# Mutating a nanobody against Helicobacter BKH40_02755

The target was the nucleoid-associated protein BKH40_02755 from Helicobacter.

Target sequence: MFDPKILQNLMGSVQEQIQNYEDEAKNKVFSTKSGGGLVEVKMNGNGEVIDITIDDELLSDKSSLQVLLISAINEANKEVENLKKESAMSKLKDFNLFT

Starting nanobody sequence: QVQLVESGGGLVQAGGSLRLSCAASGRTFSNFVMGWFRQAQGKEREFVATILTPGGRPYYTNSVKGRFTISRDDATNTVYLQMNSLKPEDTAIYYCAALSIFNGFDFRKAEDYDYWGQGTQVTVSS

Computed backbone of the complex, before any changes:
């Protein structure tokens, strides 16, 4: 028979781990660059953009600015996904470390 | 996939001019940054010029600034390099290259470019 108390405890543990990840992820700040540094996007592990740095040469070149922003933001989003994967793999590794 | 074919190379005297062309075939040109690199004998490929969009600002290595002009025509999938005031130091194989805009990139780094042409020889005699 499935024990409802075990399920309830498991669901509470999962909710706590999600909240802990979100809190920790806000403190992980990284940056991505495009165009060799003409654009830099700073993002946290929750995918929130913290800062954007744009080289003054781009301020009169809208189309190139758009390309470099798209590039840096997409790279930053990939890094957020990598951080999520690394966090999940680290938890699996810690579980298996003593088996 | 993208195929790149360069043309317009050759032998020219110092002070002369050449115009290189690079025709791209395959996928849409608009999703790629286009650039020119060159490789002198015994050296690594070096960045020459790039243009991110048809109407955008071009970027050049310092040694060619003011002498070379890059342009692109996305309607014909062609990128050009107009080379004026050529010097013997410009002697190299010139490569057209394309790189995808969907990830972070450094257009000055050859390793960031996804597609390369076969190259066209430019020889500048003194």
């Amino acid at each position: 028979m499935f024990d409802p108390k075990i399920l309830q405890n498991l669901m509470g543990s999962v909710q706590e781990q999600i909240q802990n990840y979100e809190d920790e992820a806000k403190n992980k700040v990284f940056s991505t660059k495009s165009g060799g540094g003409l654009v830099e996007v700073k993002m946290n592990g929750n995918g929130e953009v913290i800062d954007i740095t744009i080289d003054d040469e781009l301020l009169s070149d809208k189309s190139s600015l758009q390309v470099l922003l798209i590039s840096a933001i997409n790279e930053a989003n990939k890094e957020v996904e990598n951080l999520k994967k690394e966090s999940a793999m680290s938890k699996l590794k810690d579980f298996n470390l003593f088996t | 996939q993208v195929q790149l074919v360069e043309s317009g190379g050759g032998l020219v005297q110092a002070g002369g001019s050449l115009r290189l062309s690079c025709a791209a075939s395959g996928r849409t040109f608009s999703n790629f940054v286009m650039g020119w690199f060159r490789q002198a004998q015994g050296k690594e490929r070096e960045f020459v010029a790039t243009i991110l969009t048809p109407g955008g600002r071009p970027y050049y290595t310092n040694s060619v600034k003011g002498r070379f002009t890059i342009s692109r025509d996305d309607a014909t999938n062609t990128v050009y390099l107009q080379m004026n005031s050529l010097k013997p130091e410009d002697t190299a194989i010139y490569y057209c290259a394309a790189l995808s805009i969907f990830n972070g990139f450094d257009f000055r780094k050859a390793e960031d470019y996804d597609y390369w042409g076969q190259g066209t020889q430019v020889t500048v005699s003194s």

All structures and effects described here were predicted by computation, not measured.

## Step 1: Gly56 to Asn and Phe107 to Leu

By the model's reckoning, the variant with Gly56 to Asn in CDR2 and Phe107 to Leu in CDR3 (numbered sequentially) was a weaker binder than the parent, meaning the best design so far. Neither molecule could be placed reliably on the target, so contacts offered no explanation. The starting design remained the parent.

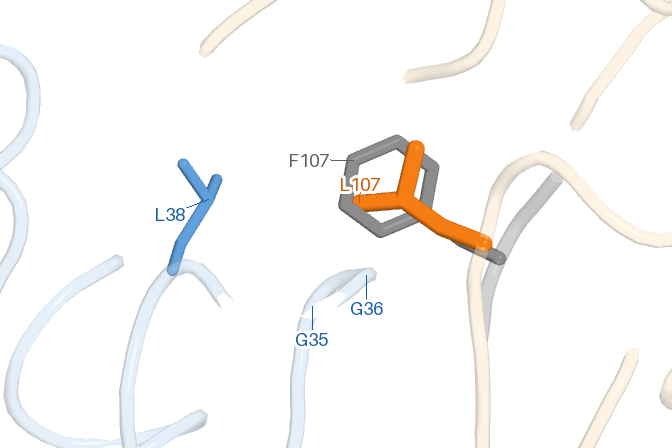
Phe107 to Leu near target Gly35, Gly36 and Leu38, with the old side chain in gray, the new in orange and target residues in blue. Dashes in these pictures mark polar contacts in a single prediction; some don't hold up in repeat predictions, and the text doesn't count them.

## Step 2: Arg57 to Leu and Phe107 to Asn

With Arg57 to Leu and Phe107 to Asn, predicted affinity worsened, and the pair was dropped. CDR2 lost a positive charge and CDR3 an aromatic ring, but without a dependable pose neither loss could be tied to a contact.

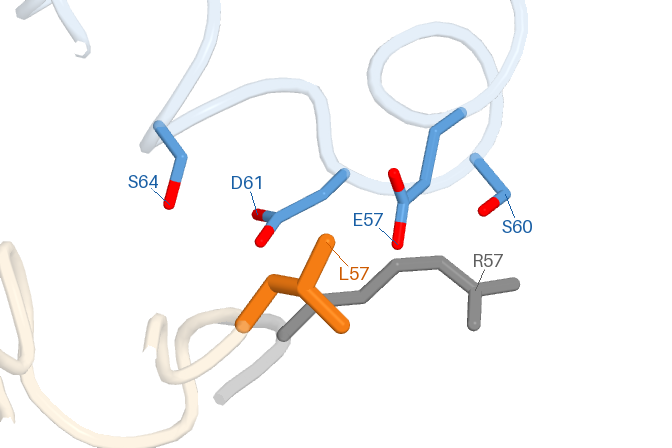
Arg57 to Leu, with target Glu57, Ser60, Asp61 and Ser64.

## Step 3: Gly56 to Gln and Tyr59 to Lys

The binder with Gly56 to Gln and Tyr59 to Lys underperformed the parent in the prediction and was set aside. In CDR2, a flexible glycine gained a side chain and an aromatic residue became cationic. The binding mode stayed uncertain, and either mutation could have been responsible.

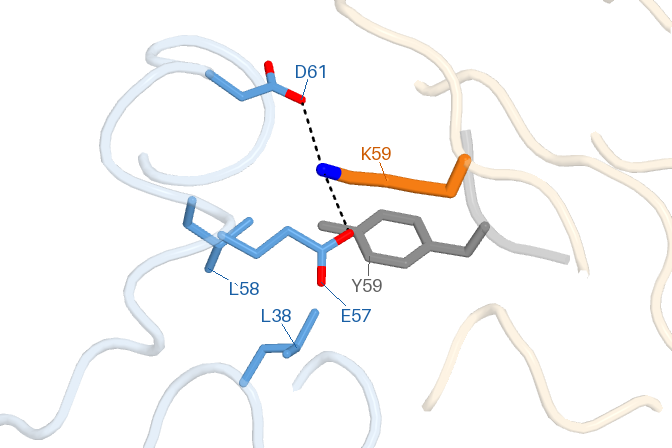
Tyr59 to Lys, with target Leu38, Glu57, Leu58 and Asp61.

## Step 4: Phe107 to Trp

The binder with Phe107 to Trp was expected to bind less avidly than the parent and was not kept. Aromatic character alone was apparently insufficient at this CDR3 position. The larger indole may have fitted poorly, although no reliable pose supported that inference.

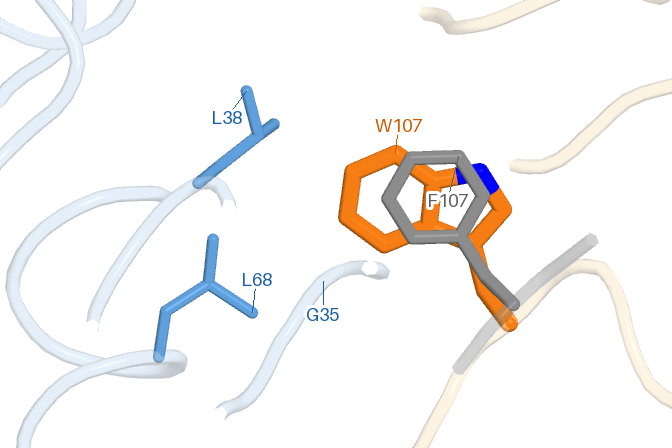
Phe107 to Trp, with target Gly35, Leu38 and Leu68.

## Step 5: Asn103 to Thr

For the binder carrying Asn103 to Thr, modelled association was on par with the parent. This CDR3 variant did adopt a defined pose, with a backbone hydrogen bond between Thr103 and target Ser71. The clearer placement brought no advantage, and the parent was retained.

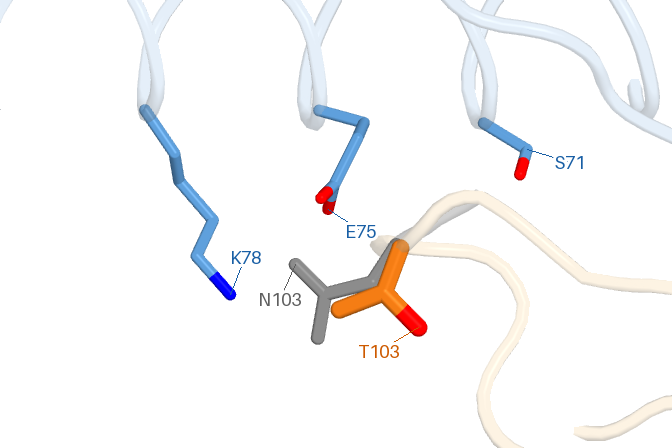
Asn103 to Thr, with target Ser71, Glu75 and Lys78.

## Step 6: Gly56 to Ala and Phe102 to Glu

The model judged the variant with Gly56 to Ala and Phe102 to Glu a weaker binder than the parent, and it was discarded. CDR2 gained a methyl group, while CDR3 exchanged a hydrophobic ring for a carboxylate. Neither complex was defined well enough to show which mattered.

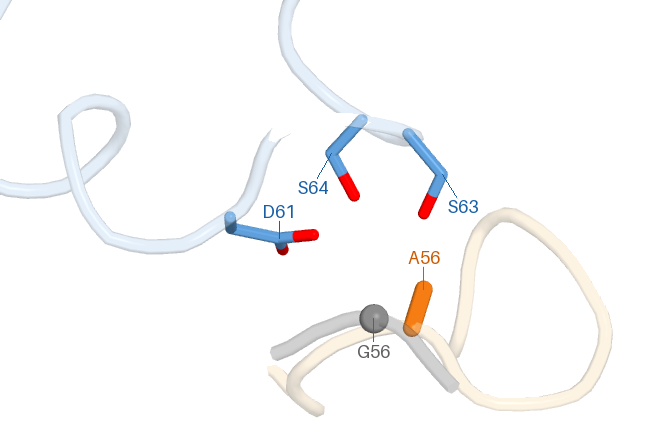
Gly56 to Ala, with target Asp61, Ser63 and Ser64.

## Step 7: Leu52 to His and Arg108 to Gln

After Leu52 to His and Arg108 to Gln, computed affinity fell, leaving the parent in place. The first mutation made a CDR2 position more polar, and the second removed a CDR3 charge. With the docking still uncertain, the cause remained open.

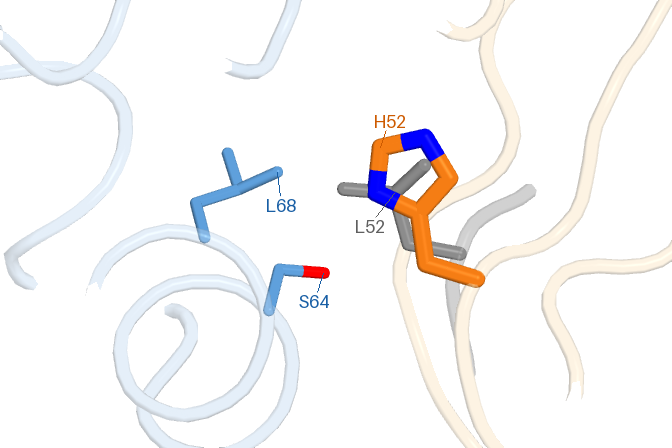
Leu52 to His, with target Ser64 and Leu68.

## Step 8: Asn103 to Gln and Gly104 to Ala

The binder with Asn103 to Gln and Gly104 to Ala was predicted to outbind the parent, and it became the new parent. CDR3, previously without a settled position, now lay against a target helix. Gln103 formed a backbone hydrogen bond with target Ser71, while Ala104 rested against target Glu75 and made a backbone hydrogen bond to it.

Alanine restricts backbone freedom and adds a small packing surface, either of which could have steadied the loop. This step alone could not divide the credit between the two mutations.

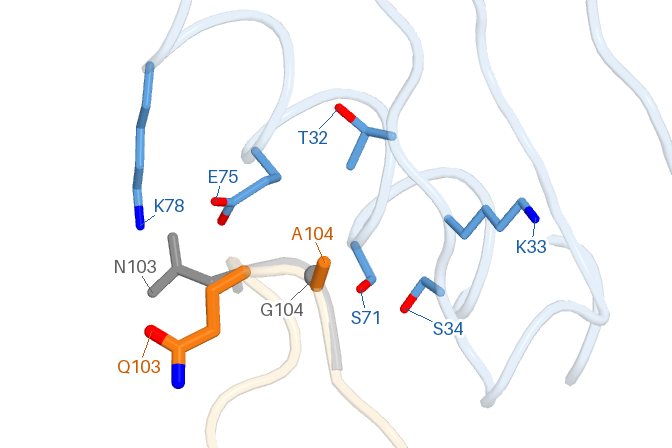
Asn103 to Gln and Gly104 to Ala, with target Thr32, Lys33, Ser34, Ser71, Glu75 and Lys78.

## Step 9: Ile101 to Pro

The binder with Ile101 to Pro was expected to bind more avidly than the parent, and the mutation was carried forward. In CDR3, Ile101 had touched target Val67 and Ile70 and shared a main-chain hydrogen bond with target Ser71. Proline kept only the Val67 contact.

Its neighbours also changed partners. Binder Phe102 left target Ile70 and gained a backbone hydrogen bond with target Asn74. Binder Gln103 came to lie against the same asparagine and bonded to the backbone of target Glu75, while binder Phe105 lost a main-chain hydrogen bond with target Gly36. Since proline itself touched less of the target, the benefit plausibly came from its ring shaping the loop.

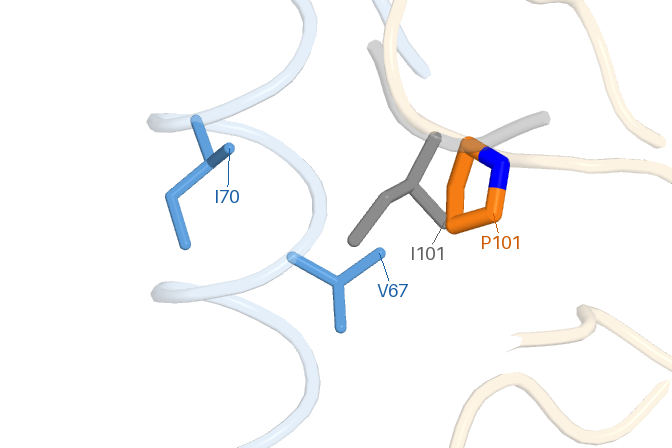
Ile101 to Pro, with target Val67 and Ile70.

## Step 10: Gly56 to Ser and Phe107 to Leu

For the binder carrying Gly56 to Ser and Phe107 to Leu, predicted association was strongly disfavored relative to the parent, which was kept. Ser56, like the glycine before it, only grazed target Asp61, Ser63 and Ser64. Phe107 had packed against target Gly35 and Leu38, which leucine scarcely reached. A new contact between binder Leu52 and target Val67 did not compensate.

A flat ring can lie closely over glycine, so the lost packing seemed the likelier cause, though a cost from serine could not be excluded.

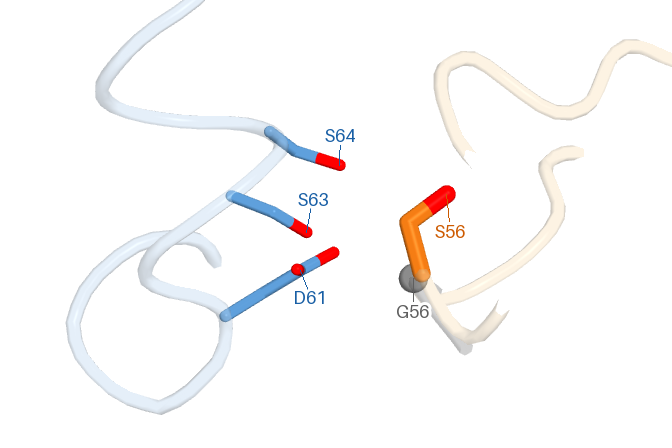
Gly56 to Ser, with target Asp61, Ser63 and Ser64.

## Step 11: Gly56 to Asp and Ala104 to Val

By the model's estimate, the variant with Gly56 to Asp and Ala104 to Val was a far weaker binder than the parent, and it was rejected. Ala104 had nestled against target Ser34 and Glu75, with backbone hydrogen bonds to target Ser71 and Glu75. The variant could no longer be placed with confidence. Branched valine may have crowded that site, or aspartate may have been repelled by target Asp61.

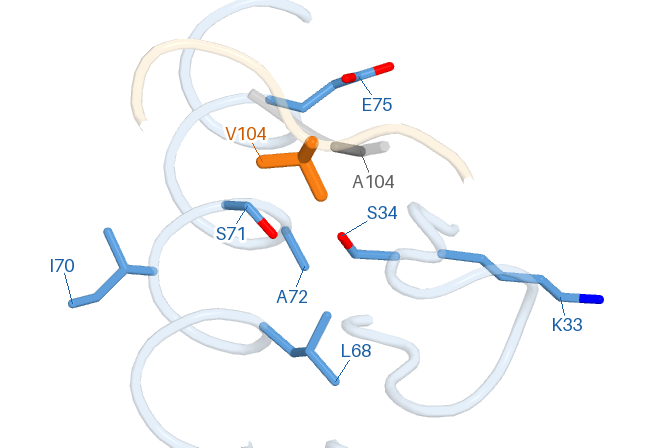
Ala104 to Val, laid onto the parent's pose, with target Lys33, Ser34, Leu68, Ile70, Ser71, Ala72 and Glu75.

## Step 12: Gln103 to His

With Gln103 to His, predicted affinity was roughly maintained, and the parent stood. Histidine preserved the packing against target Asn74, reached target Lys78 and hydrogen-bonded to target Glu75, whose backbone glutamine had engaged. The position seemed able to accept a ring, although the added contact yielded no clear gain.

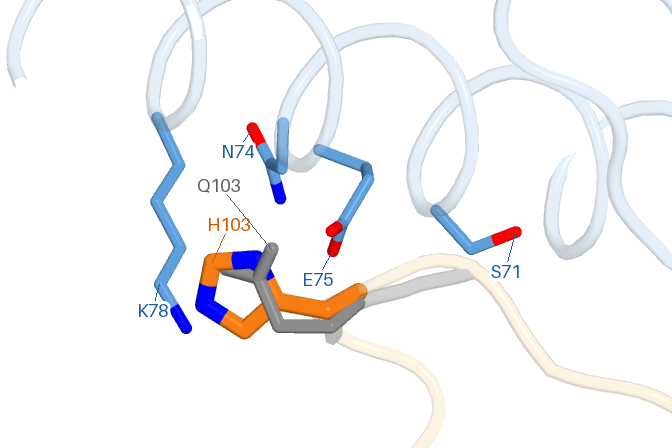
Gln103 to His, with target Ser71, Asn74, Glu75 and Lys78.

## Step 13: Ala104 to Lys and Arg108 to Ser

The binder with Ala104 to Lys and Arg108 to Ser fell far short of the parent in the prediction and was dropped. The defined pose disappeared. Because Arg108 had merely brushed target Gly35, replacement of the closely held Ala104 was the more probable cause. Lysine's bulk may have outweighed any attraction to target Glu75, although neither mutation was tested alone.

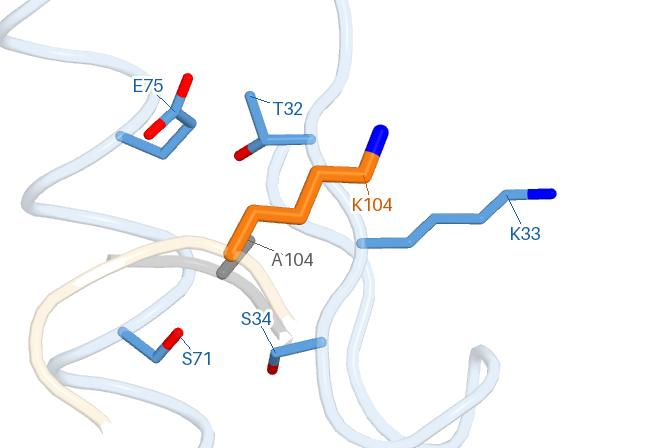
Ala104 to Lys, with target Thr32, Lys33, Ser34, Ser71 and Glu75.

## Step 14: Ala104 to Gly

The binder with Ala104 to Gly was expected to bind far less avidly than the parent, so alanine stayed. Glycine still made backbone hydrogen bonds with target Ser71 and Glu75, but the packing against target Ser34 and Glu75 vanished. Hydrogen bonds from binder Gln103 to target Glu75 and from binder Phe105 to target Ser34 also went.

This reversion isolated one methyl group, which probably both filled a small space and held neighbouring residues in register.

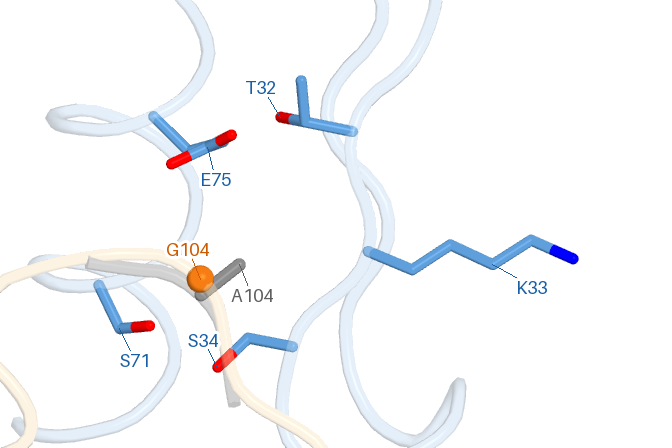
Ala104 to Gly, with target Thr32, Lys33, Ser34, Ser71 and Glu75.

## Step 15: Ser100 to Asn and Gln103 to Tyr

For the binder carrying Ser100 to Asn and Gln103 to Tyr, computed association was favored over the parent, and both CDR3 mutations were adopted. Position 100 made no persistent target contact before or after. Tyr103 gave up glutamine's hydrogen bond but lay across target Asn74, Glu75 and Lys78, and binder Phe102 gained packing against target Asn74.

A broad ring can cover the aliphatic stems of such polar side chains, which may explain the gain. An indirect contribution from Asn100 remained possible.

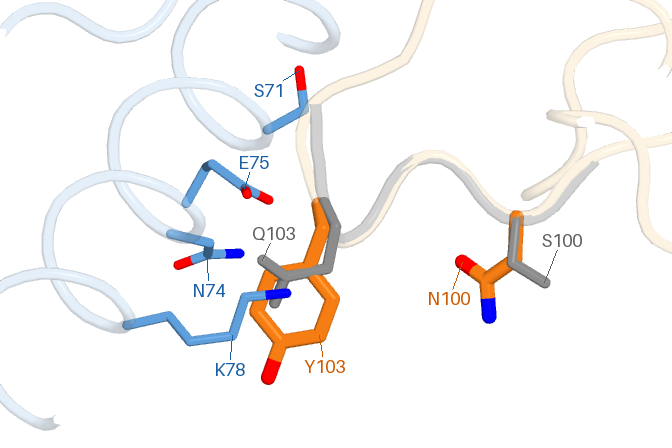
Ser100 to Asn and Gln103 to Tyr, with target Ser71, Asn74, Glu75 and Lys78.

## Step 16: Tyr103 to Lys and Phe105 to Thr

In the model, the variant with Tyr103 to Lys and Phe105 to Thr was a far weaker binder than the parent, and it was not kept. Phe105 had packed against target Val67, Leu68 and Ser71 and made backbone hydrogen bonds with target Ser34 and Gly35. Without both rings, no reliable pose remained. Threonine was perhaps too small for that patch, and lysine may have been repelled by target Lys78, but the effects could not be separated.

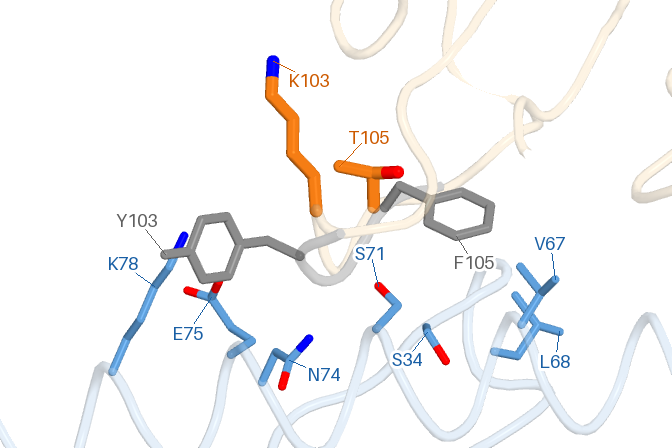
Tyr103 to Lys and Phe105 to Thr, with target Ser34, Val67, Leu68, Ser71, Asn74, Glu75 and Lys78.

## The resulting design and the target's preferences

The best design came from step 15 and was predicted to bind far better than the start. It differed by Ser100 to Asn, Ile101 to Pro, Asn103 to Tyr and Gly104 to Ala.

Final sequence: QVQLVESGGGLVQAGGSLRLSCAASGRTFSNFVMGWFRQAQGKEREFVATILTPGGRPYYTNSVKGRFTISRDDATNTVYLQMNSLKPEDTAIYYCAALNPFYAFDFRKAEDYDYWGQGTQVTVSS

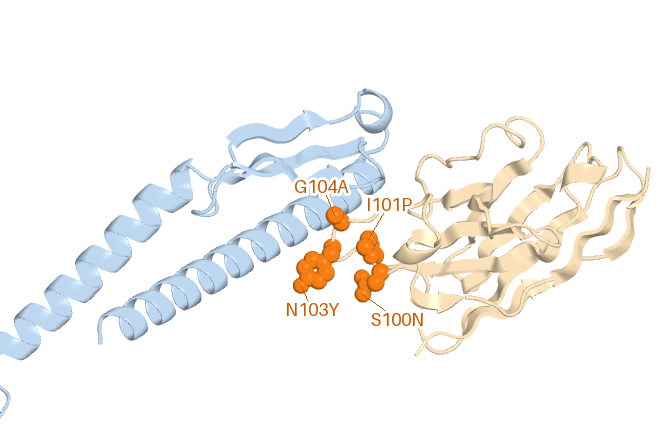
The final complex, with the target in pale blue, the binder in pale orange and side chains that differ from the start as orange spheres.

The predictions favored a CDR3 spanning the target's Val67 to Lys78 helical face and its Ser34 to Leu38 segment, secured by backbone hydrogen bonds and close packing. The clearest preference was alanine at binder position 104, with proline favored over isoleucine at 101. Aromatic residues supplied much of the remaining surface: Phe102 and Tyr103 on the polar stretch of the helix, Phe105 on its hydrophobic patch, and Phe107 over target Gly35 and Leu38. Binder Asp106 rested against target Gly36. Position 103 was comparatively tolerant of uncharged polar and aromatic side chains.

CDR2 kept its original residues. Leu52 met target Ser64 and Leu68, Thr53 hydrogen-bonded to target Ser63, Arg57 formed a salt bridge with target Glu57, and Tyr59 covered target Leu38 and Glu57.

The predictions argued directly against glycine at binder position 104 and tryptophan at 107. On the less certain evidence of paired mutations, they also disfavored enlarging Ala104, replacing Gly56, Leu52, Arg57 or Tyr59, and removing the aromatic rings through which CDR3 met the target.